# Editing a nanobody against a HalOD1 protein

The target was the HalOD1 output domain-containing protein from Halorussus.

Target sequence: MIDDSDSRLGRVEHDPTTGTYYTNHAGEDAPPSAVVPNALAEITDRRIESLRPLQQVVDPDALDQVFDESAVDDADEVDVSFVYVGFEVNVSSSGVIVLEPVDDEE

Starting nanobody (VHH), numbered sequentially along the chain: QVQLVEYGGGSVQAGGYLRLSCVASGSISNLYAMGWYRQAPGKERELVASIISGGMRIYADSVKGRFTISRDNAKNTVYLQMNSLKPEDTAVYYCAAKESKDRSEYYWGQGTQVTVSS

Backbone model:
Amino acid sequence: MIDDSDSRLGRVEHDPTTGTYYTNHAGEDAPPSAVVPNALAEITDRRIESLRPLQQVVDPDALDQVFDESAVDDADEVDVSFVYVGFEVNVSSSGVIVLEPVDDEE
Amino acid sequence: QVQLVEYGGGSVQAGGYLRLSCVASGSISNLYAMGWYRQAPGKERELVASIISGGMRIYADSVKGRFTISRDNAKNTVYLQMNSLKPEDTAVYYCAAKESKDRSEYYWGQGTQVTVSS
Repeated sequence: MIDDSDSRLGRVEHDPTTGTYYTNHAGEDAPPSAVVPNALAEITDRRIESLRPLQQVVDPDALDQVFDESAVDDADEVDVSFVYVGFEVNVSSSGVIVLEPVDDEE
Repeated sequence: QVQLVEYGGGSVQAGGYLRLSCVASGSISNLYAMGWYRQAPGKERELVASIISGGMRIYADSVKGRFTISRDNAKNTVYLQMNSLKPEDTAVYYCAAKESKDRSEYYWGQGTQVTVSS
């Protein structure tokens, strides 16, 4: 694996015109279940252990299996969304994760 | 044994909308996942949308932004709101449910026809 010191897990990019954050998931080393909490810790400037555990919101194994072709036949061309830590999280099969703040999710 | 019954199929013109519902009944306490698959003539059955316990929603890229899945856990009912319908959405839509995350088998409904004419 190529080690890039600026490529830490869950590193986000921000579009200030839309207020949207972007990050990526990639294979077994960067599954969505690991990337999302790390990204939100960065966005919210919190330690990851202070966040509500992801498993209280979604099943992390199920989330990862959606995008693991060796485990799930329909991993191609899908998109997953859920609300976590005040953000609408969208995970695309393209590898893109979009995080948008929400006010009152009901 | 779980039984699934779909409602709400029909014919609409392109740009129209439909809302499907699927009611689960039988020997169940809570279902792990419920969702929708579709099958057009000559094609394989494909995922449209699924909702998993805890509220995670999965959409095929072809319907993202147009279709919305929701679930009423108290009624064991899943809904599919289909907006901006296109002729390529024409298919038999099947409700599917998974009792637990560790099982590979799905329960299937009998299907409901959705036809979108241009």

All structures and outcomes here came from interface predictions, not from measurements.

## 1. G to I at position 54

The first mutant changed G to I at position 54 in the binder's CDR2, where glycine only grazed target V57. It was a predicted regression from the reference, meaning the best design so far (here, the starting nanobody). The mutant could not be placed reliably on the target. A bulky, branched side chain may have crowded the loop or restricted a backbone shape that glycine allowed.

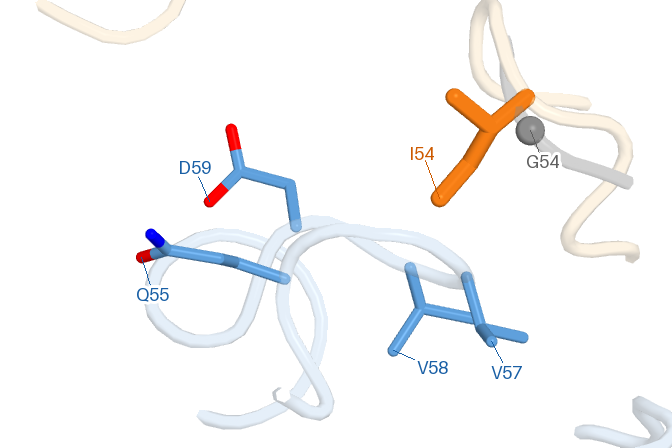
G to I at position 54, with the old residue in gray, the new one in orange and target Q55, V57, V58 and D59 in blue. Dashes in these pictures mark polar contacts in a single prediction; only those that persist from model to model count as bonds in the text.

## 2. Y to M at position 32

Binder Y32, in CDR1, hydrogen-bonded to target D59. With Y to M at position 32, predicted binding came out weaker than for the reference. No dependable bound arrangement emerged, but methionine has no hydroxyl to offer a carboxylate, so losing that bond was a plausible cause.

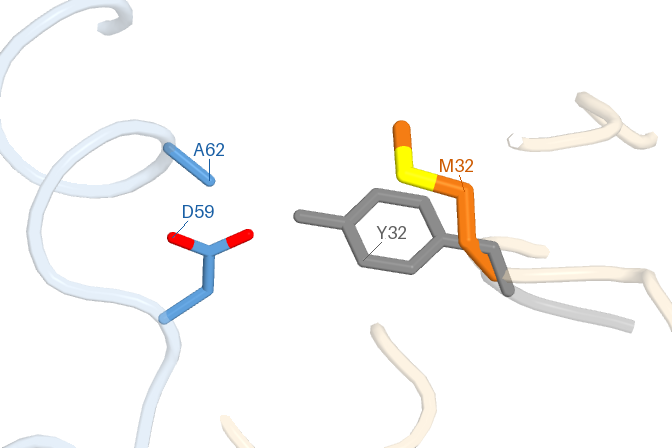
Y to M at position 32, overlaid on the earlier complex beside target D59 and A62.

## 3. K to Y at position 101

In CDR3, binder K101 lay against target D59 and formed a salt bridge with it. Here K to Y at position 101 lowered predicted binding. The new contacts were uncertain, though removing a positive charge beside an acidic target loop probably cost a useful attraction.

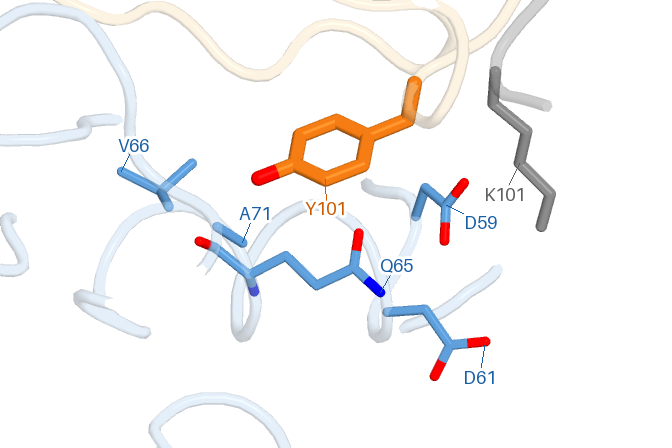
K to Y at position 101, with target D59, D61, Q65, V66 and A71.

## 4. Y to A at position 32

This mutant changed Y to A at position 32, the binder's hydrogen-bond partner for target D59. The prediction was a step back from the reference. The model gave no trustworthy placement, and alanine's methyl group presumably offered neither the reach nor the polarity to engage the aspartate.

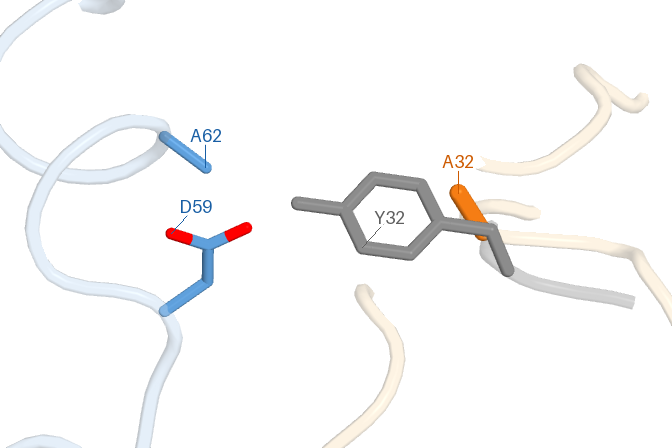
Y to A at position 32, superimposed on the earlier complex near target D59 and A62.

## 5. I to T at position 58

Binder I58, in CDR2, rested against target V66 and V80. With I to T at position 58, modelled binding was weaker than for the reference. The complex was too uncertain to read contacts from. Threonine kept the branching but brought a hydroxyl, which likely suited those nonpolar valines poorly.

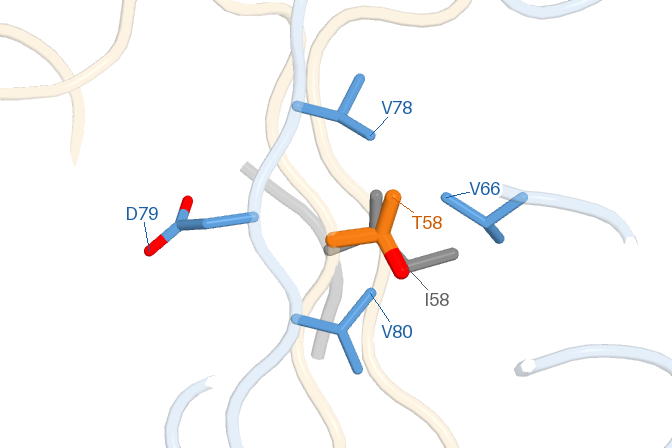
I to T at position 58, with target V66, V78, D79 and V80.

## 6. Y to R at position 32

The reference still had binder Y32 hydrogen-bonded to target D59. Changing Y to R at position 32 reduced predicted binding. Arginine can pair with aspartate in principle, but no convincing complex appeared. Positive charge alone apparently could not replace a hydroxyl held on a rigid ring.

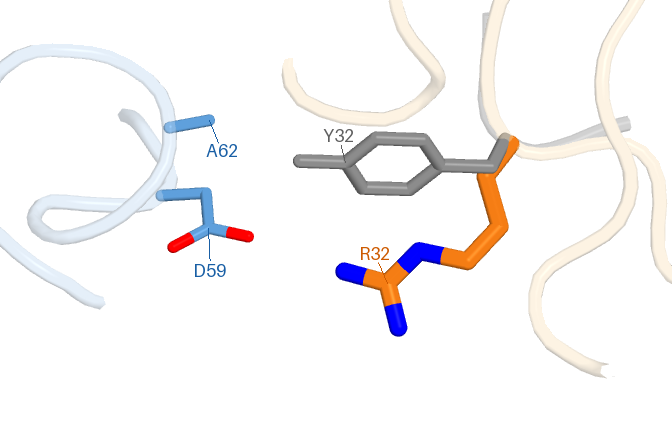
Y to R at position 32, overlaid on the earlier complex with target D59 and A62.

## 7. Y to W at position 32

Next came Y to W at position 32, exchanging the binder tyrosine that bonded to target D59 for a larger aromatic. Computed binding fell short of the reference. The mutant's placement was unresolved. Tryptophan can donate a hydrogen bond, but its bulk and differently positioned donor may have fitted poorly.

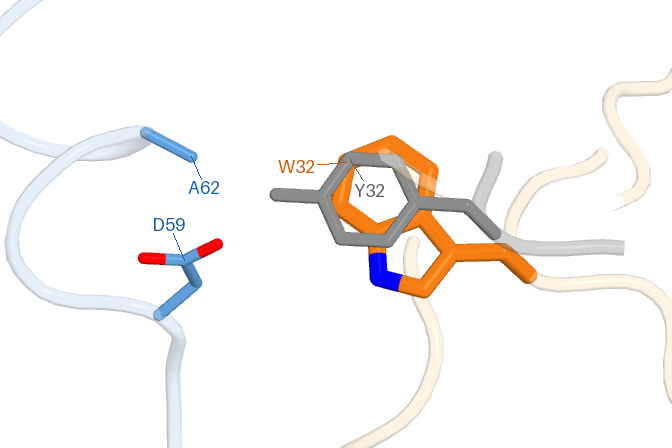
Y to W at position 32, beside target D59 and A62.

## 8. G to S at position 54

Binder G54 made only glancing contact with target V57. With G to S at position 54, expected binding came out below the reference. There was no reliable structure to inspect. Since small serine and bulky isoleucine both lost ground, the loop may have depended on glycine's backbone freedom.

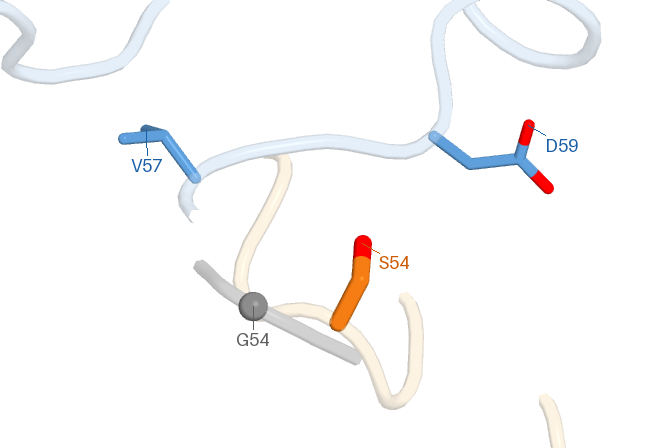
G to S at position 54, with target V57 and D59.

## 9. R to L at position 57

Binder R57, in CDR2, shared a backbone hydrogen bond with S81 on a target strand. Here R to L at position 57 raised predicted binding, and the mutant became the reference. Leucine kept the same bond, so the contacts did not explain the gain.

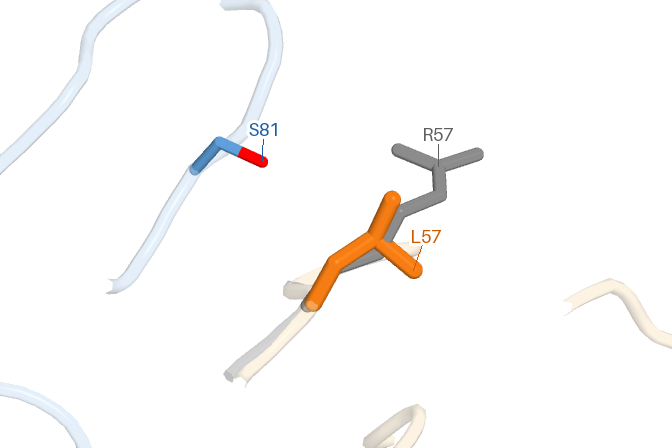
R to L at position 57, beside target S81.

## 10. L to M at position 57

This mutant changed L to M at position 57, where the binder's newly adopted leucine paired with target S81 through its backbone. The result was a predicted regression, and leucine stayed. The bound geometry became uncertain. Methionine, like arginine, is more flexible than leucine, so a compact hydrophobic side chain may have supported the pairing better.

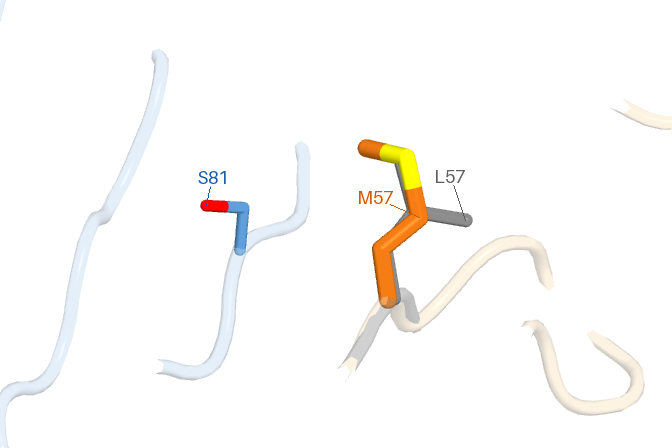
L to M at position 57, beside target S81.

## 11. I to V at position 58

In the current reference, binder I58 leaned on target V80. With I to V at position 58, predicted binding came out stronger, and the edit was carried forward. Valine touched both V66 and V80 of the target. It may have fitted more snugly than isoleucine while keeping the nonpolar character that threonine had given up.

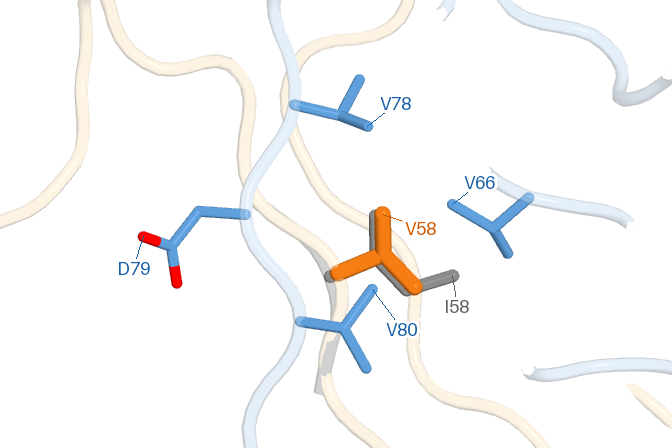
I to V at position 58, with target V66, V78, D79 and V80.

## 12. R to S at position 103

Binder R103, in CDR3, had no lasting contact with the target. Here R to S at position 103 kept predicted binding about steady, and the edit was not adopted. Serine found no consistent partner either, as expected for a position outside the interface.

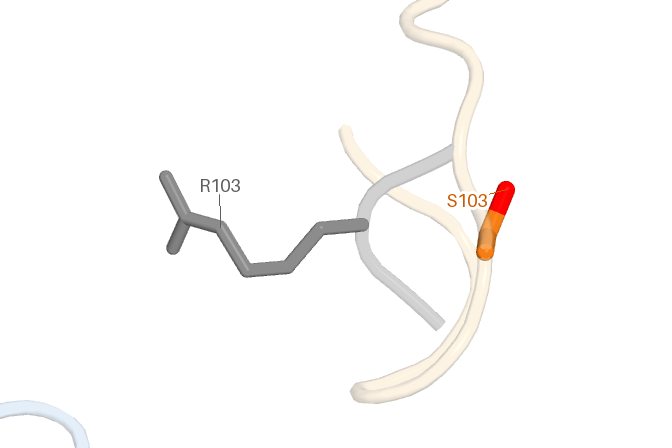
R to S at position 103, with the old binder overlaid on the new complex and no target residue close enough to draw.

## 13. Y to H at position 106

The next edit was Y to H at position 106, a binder CDR3 site with no regular target partner. It was a predicted setback, so the reference stood. Histidine made no persistent contact either, leaving the loss unexplained by the interface. An effect on the loop's own shape was one possibility.

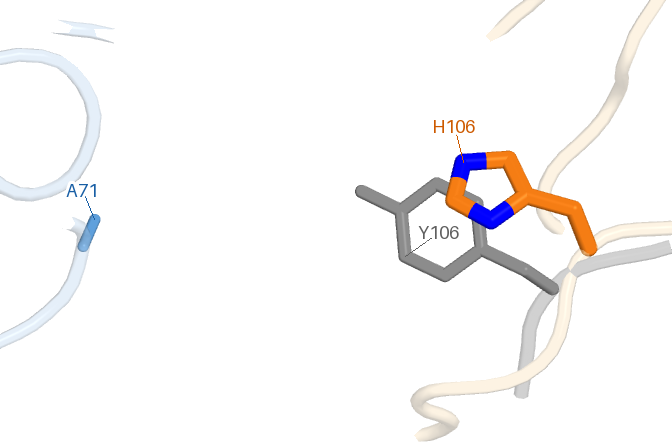
Y to H at position 106, with target A71.

## 14. R to N at position 103

Binder R103 still did not engage the target consistently. With R to N at position 103, modelled binding came out about equal to the reference, which was retained. Asparagine was likewise unengaged, again suggesting that this charge mattered little.

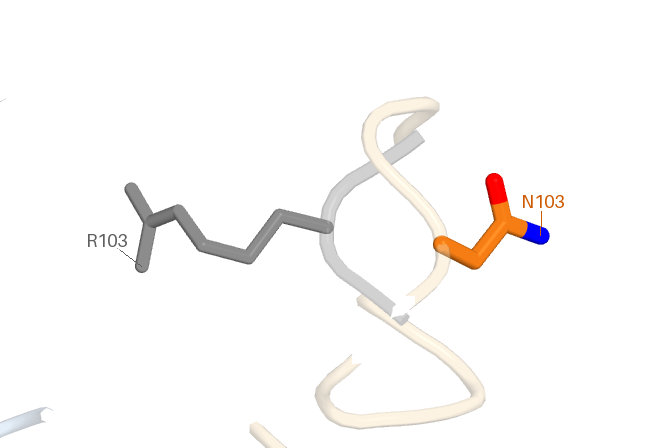
R to N at position 103, with the old binder superimposed on the new complex and no target residue within drawing range.

## 15. G to A at position 55

Binder G55, in CDR2, brushed target S81 and F82. Here G to A at position 55 increased predicted binding, giving a new reference. Alanine kept those light contacts and also grazed target V57 and V58. Its methyl may have filled a little space or steadied the loop.

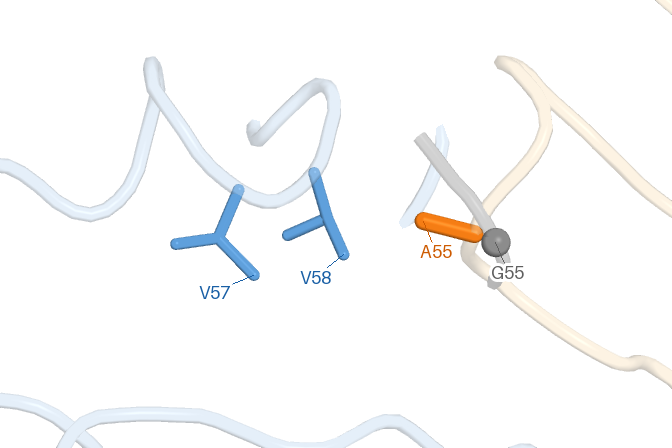
G to A at position 55, with target V57 and V58.

## 16. Y to G at position 32

This mutant changed Y to G at position 32, the binder site that hydrogen-bonded to target D59. The predicted regression was large, and the edit was dropped. Glycine held no stable contact, and although binder M56 gained packing against target F82, that did not compensate. Loss of the hydrogen bond, perhaps with a looser CDR1, was the likely cost.

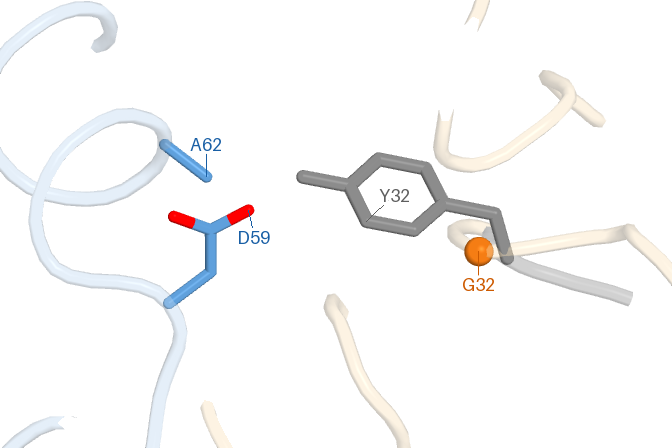
Y to G at position 32, with target D59 and A62.

## 17. V to R at position 58

By now, binder V58 nestled against target V66, V78 and V80. With V to R at position 58, predicted binding came out far weaker than for the reference, so valine stayed. No credible bound arrangement was found. A long, charged side chain was probably hard to accommodate among those valines, despite the acidic residues nearby.

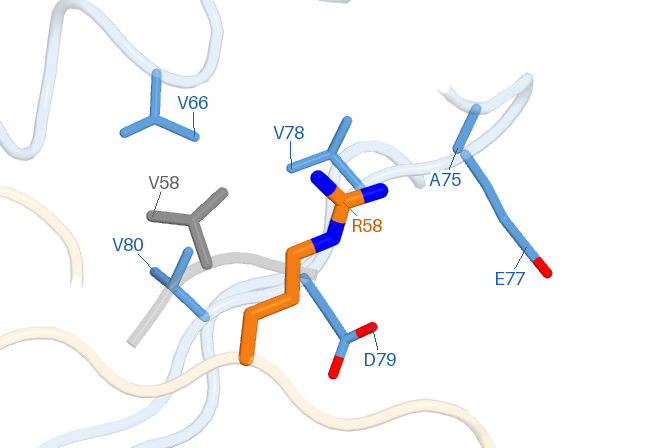
V to R at position 58, with target V66, A75, E77, V78, D79 and V80.

## 18. Y to H at position 59

Binder Y59, in CDR2, made a backbone hydrogen bond with target D79. Here Y to H at position 59 raised predicted binding, and the mutant became the reference. Histidine preserved that bond, while binder D61 gained a hydrogen bond to target S93. The benefit may therefore have come indirectly, through a small shift in the neighbouring framework.

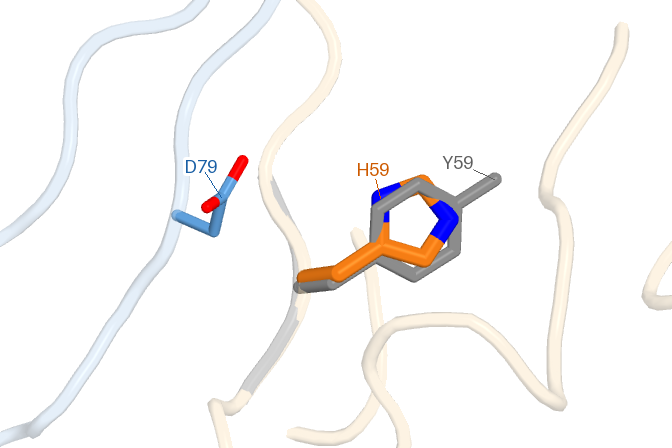
Y to H at position 59, beside target D79.

## The resulting design

The best design overall combined G to A at position 55, R to L at position 57, I to V at position 58 and Y to H at position 59, all in CDR2. Its predicted binding was far better than the starting nanobody's, though confidence in the modelled interface was only moderate.

Final sequence: QVQLVEYGGGSVQAGGYLRLSCVASGSISNLYAMGWYRQAPGKERELVASIISGAMLVHADSVKGRFTISRDNAKNTVYLQMNSLKPEDTAVYYCAAKESKDRSEYYWGQGTQVTVSS

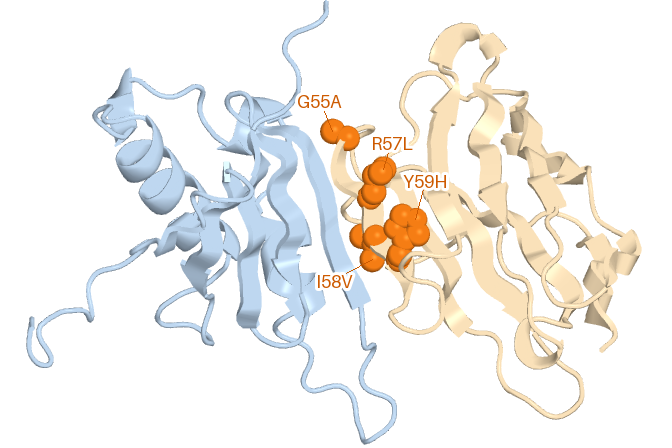
The whole final complex, with the target in pale blue, the binder in pale orange and side chains that differ from the start as orange spheres.

## What this target wants from a binder

The predictions favored backbone pairing along the target's E77 to S81 stretch, with binder L57, H59 and D61 bonding to target S81, D79 and E77, respectively. Side chains still mattered there: leucine beat arginine and methionine at binder position 57, and histidine beat tyrosine at 59.

Beside that pairing, they favored nonpolar packing. Binder M56, which was never edited, lay against target V58, A62, L63 and V80, while binder V58 met target V78 and V80. Valine did best at binder position 58, where polar threonine and especially charged arginine were disfavored. Earlier in the loop, the preference was for glycine at 54 and alanine at 55.

The target's acidic residues called for well-placed partners. Binder Y32 hydrogen-bonded to target D59 and outperformed every replacement tried. Binder K101 formed salt bridges with target D59 and D61, and the unedited binder K64 formed one with target D79. Some like charges remained close, with binder E44 near target D74 and binder D61 near target E77 and D79, but relieving them went untested.

Overall, the predictions favored modest adjustments within CDR2, tolerated the edits at binder position 103, and argued against replacing binder Y32, G54, K101 or Y106.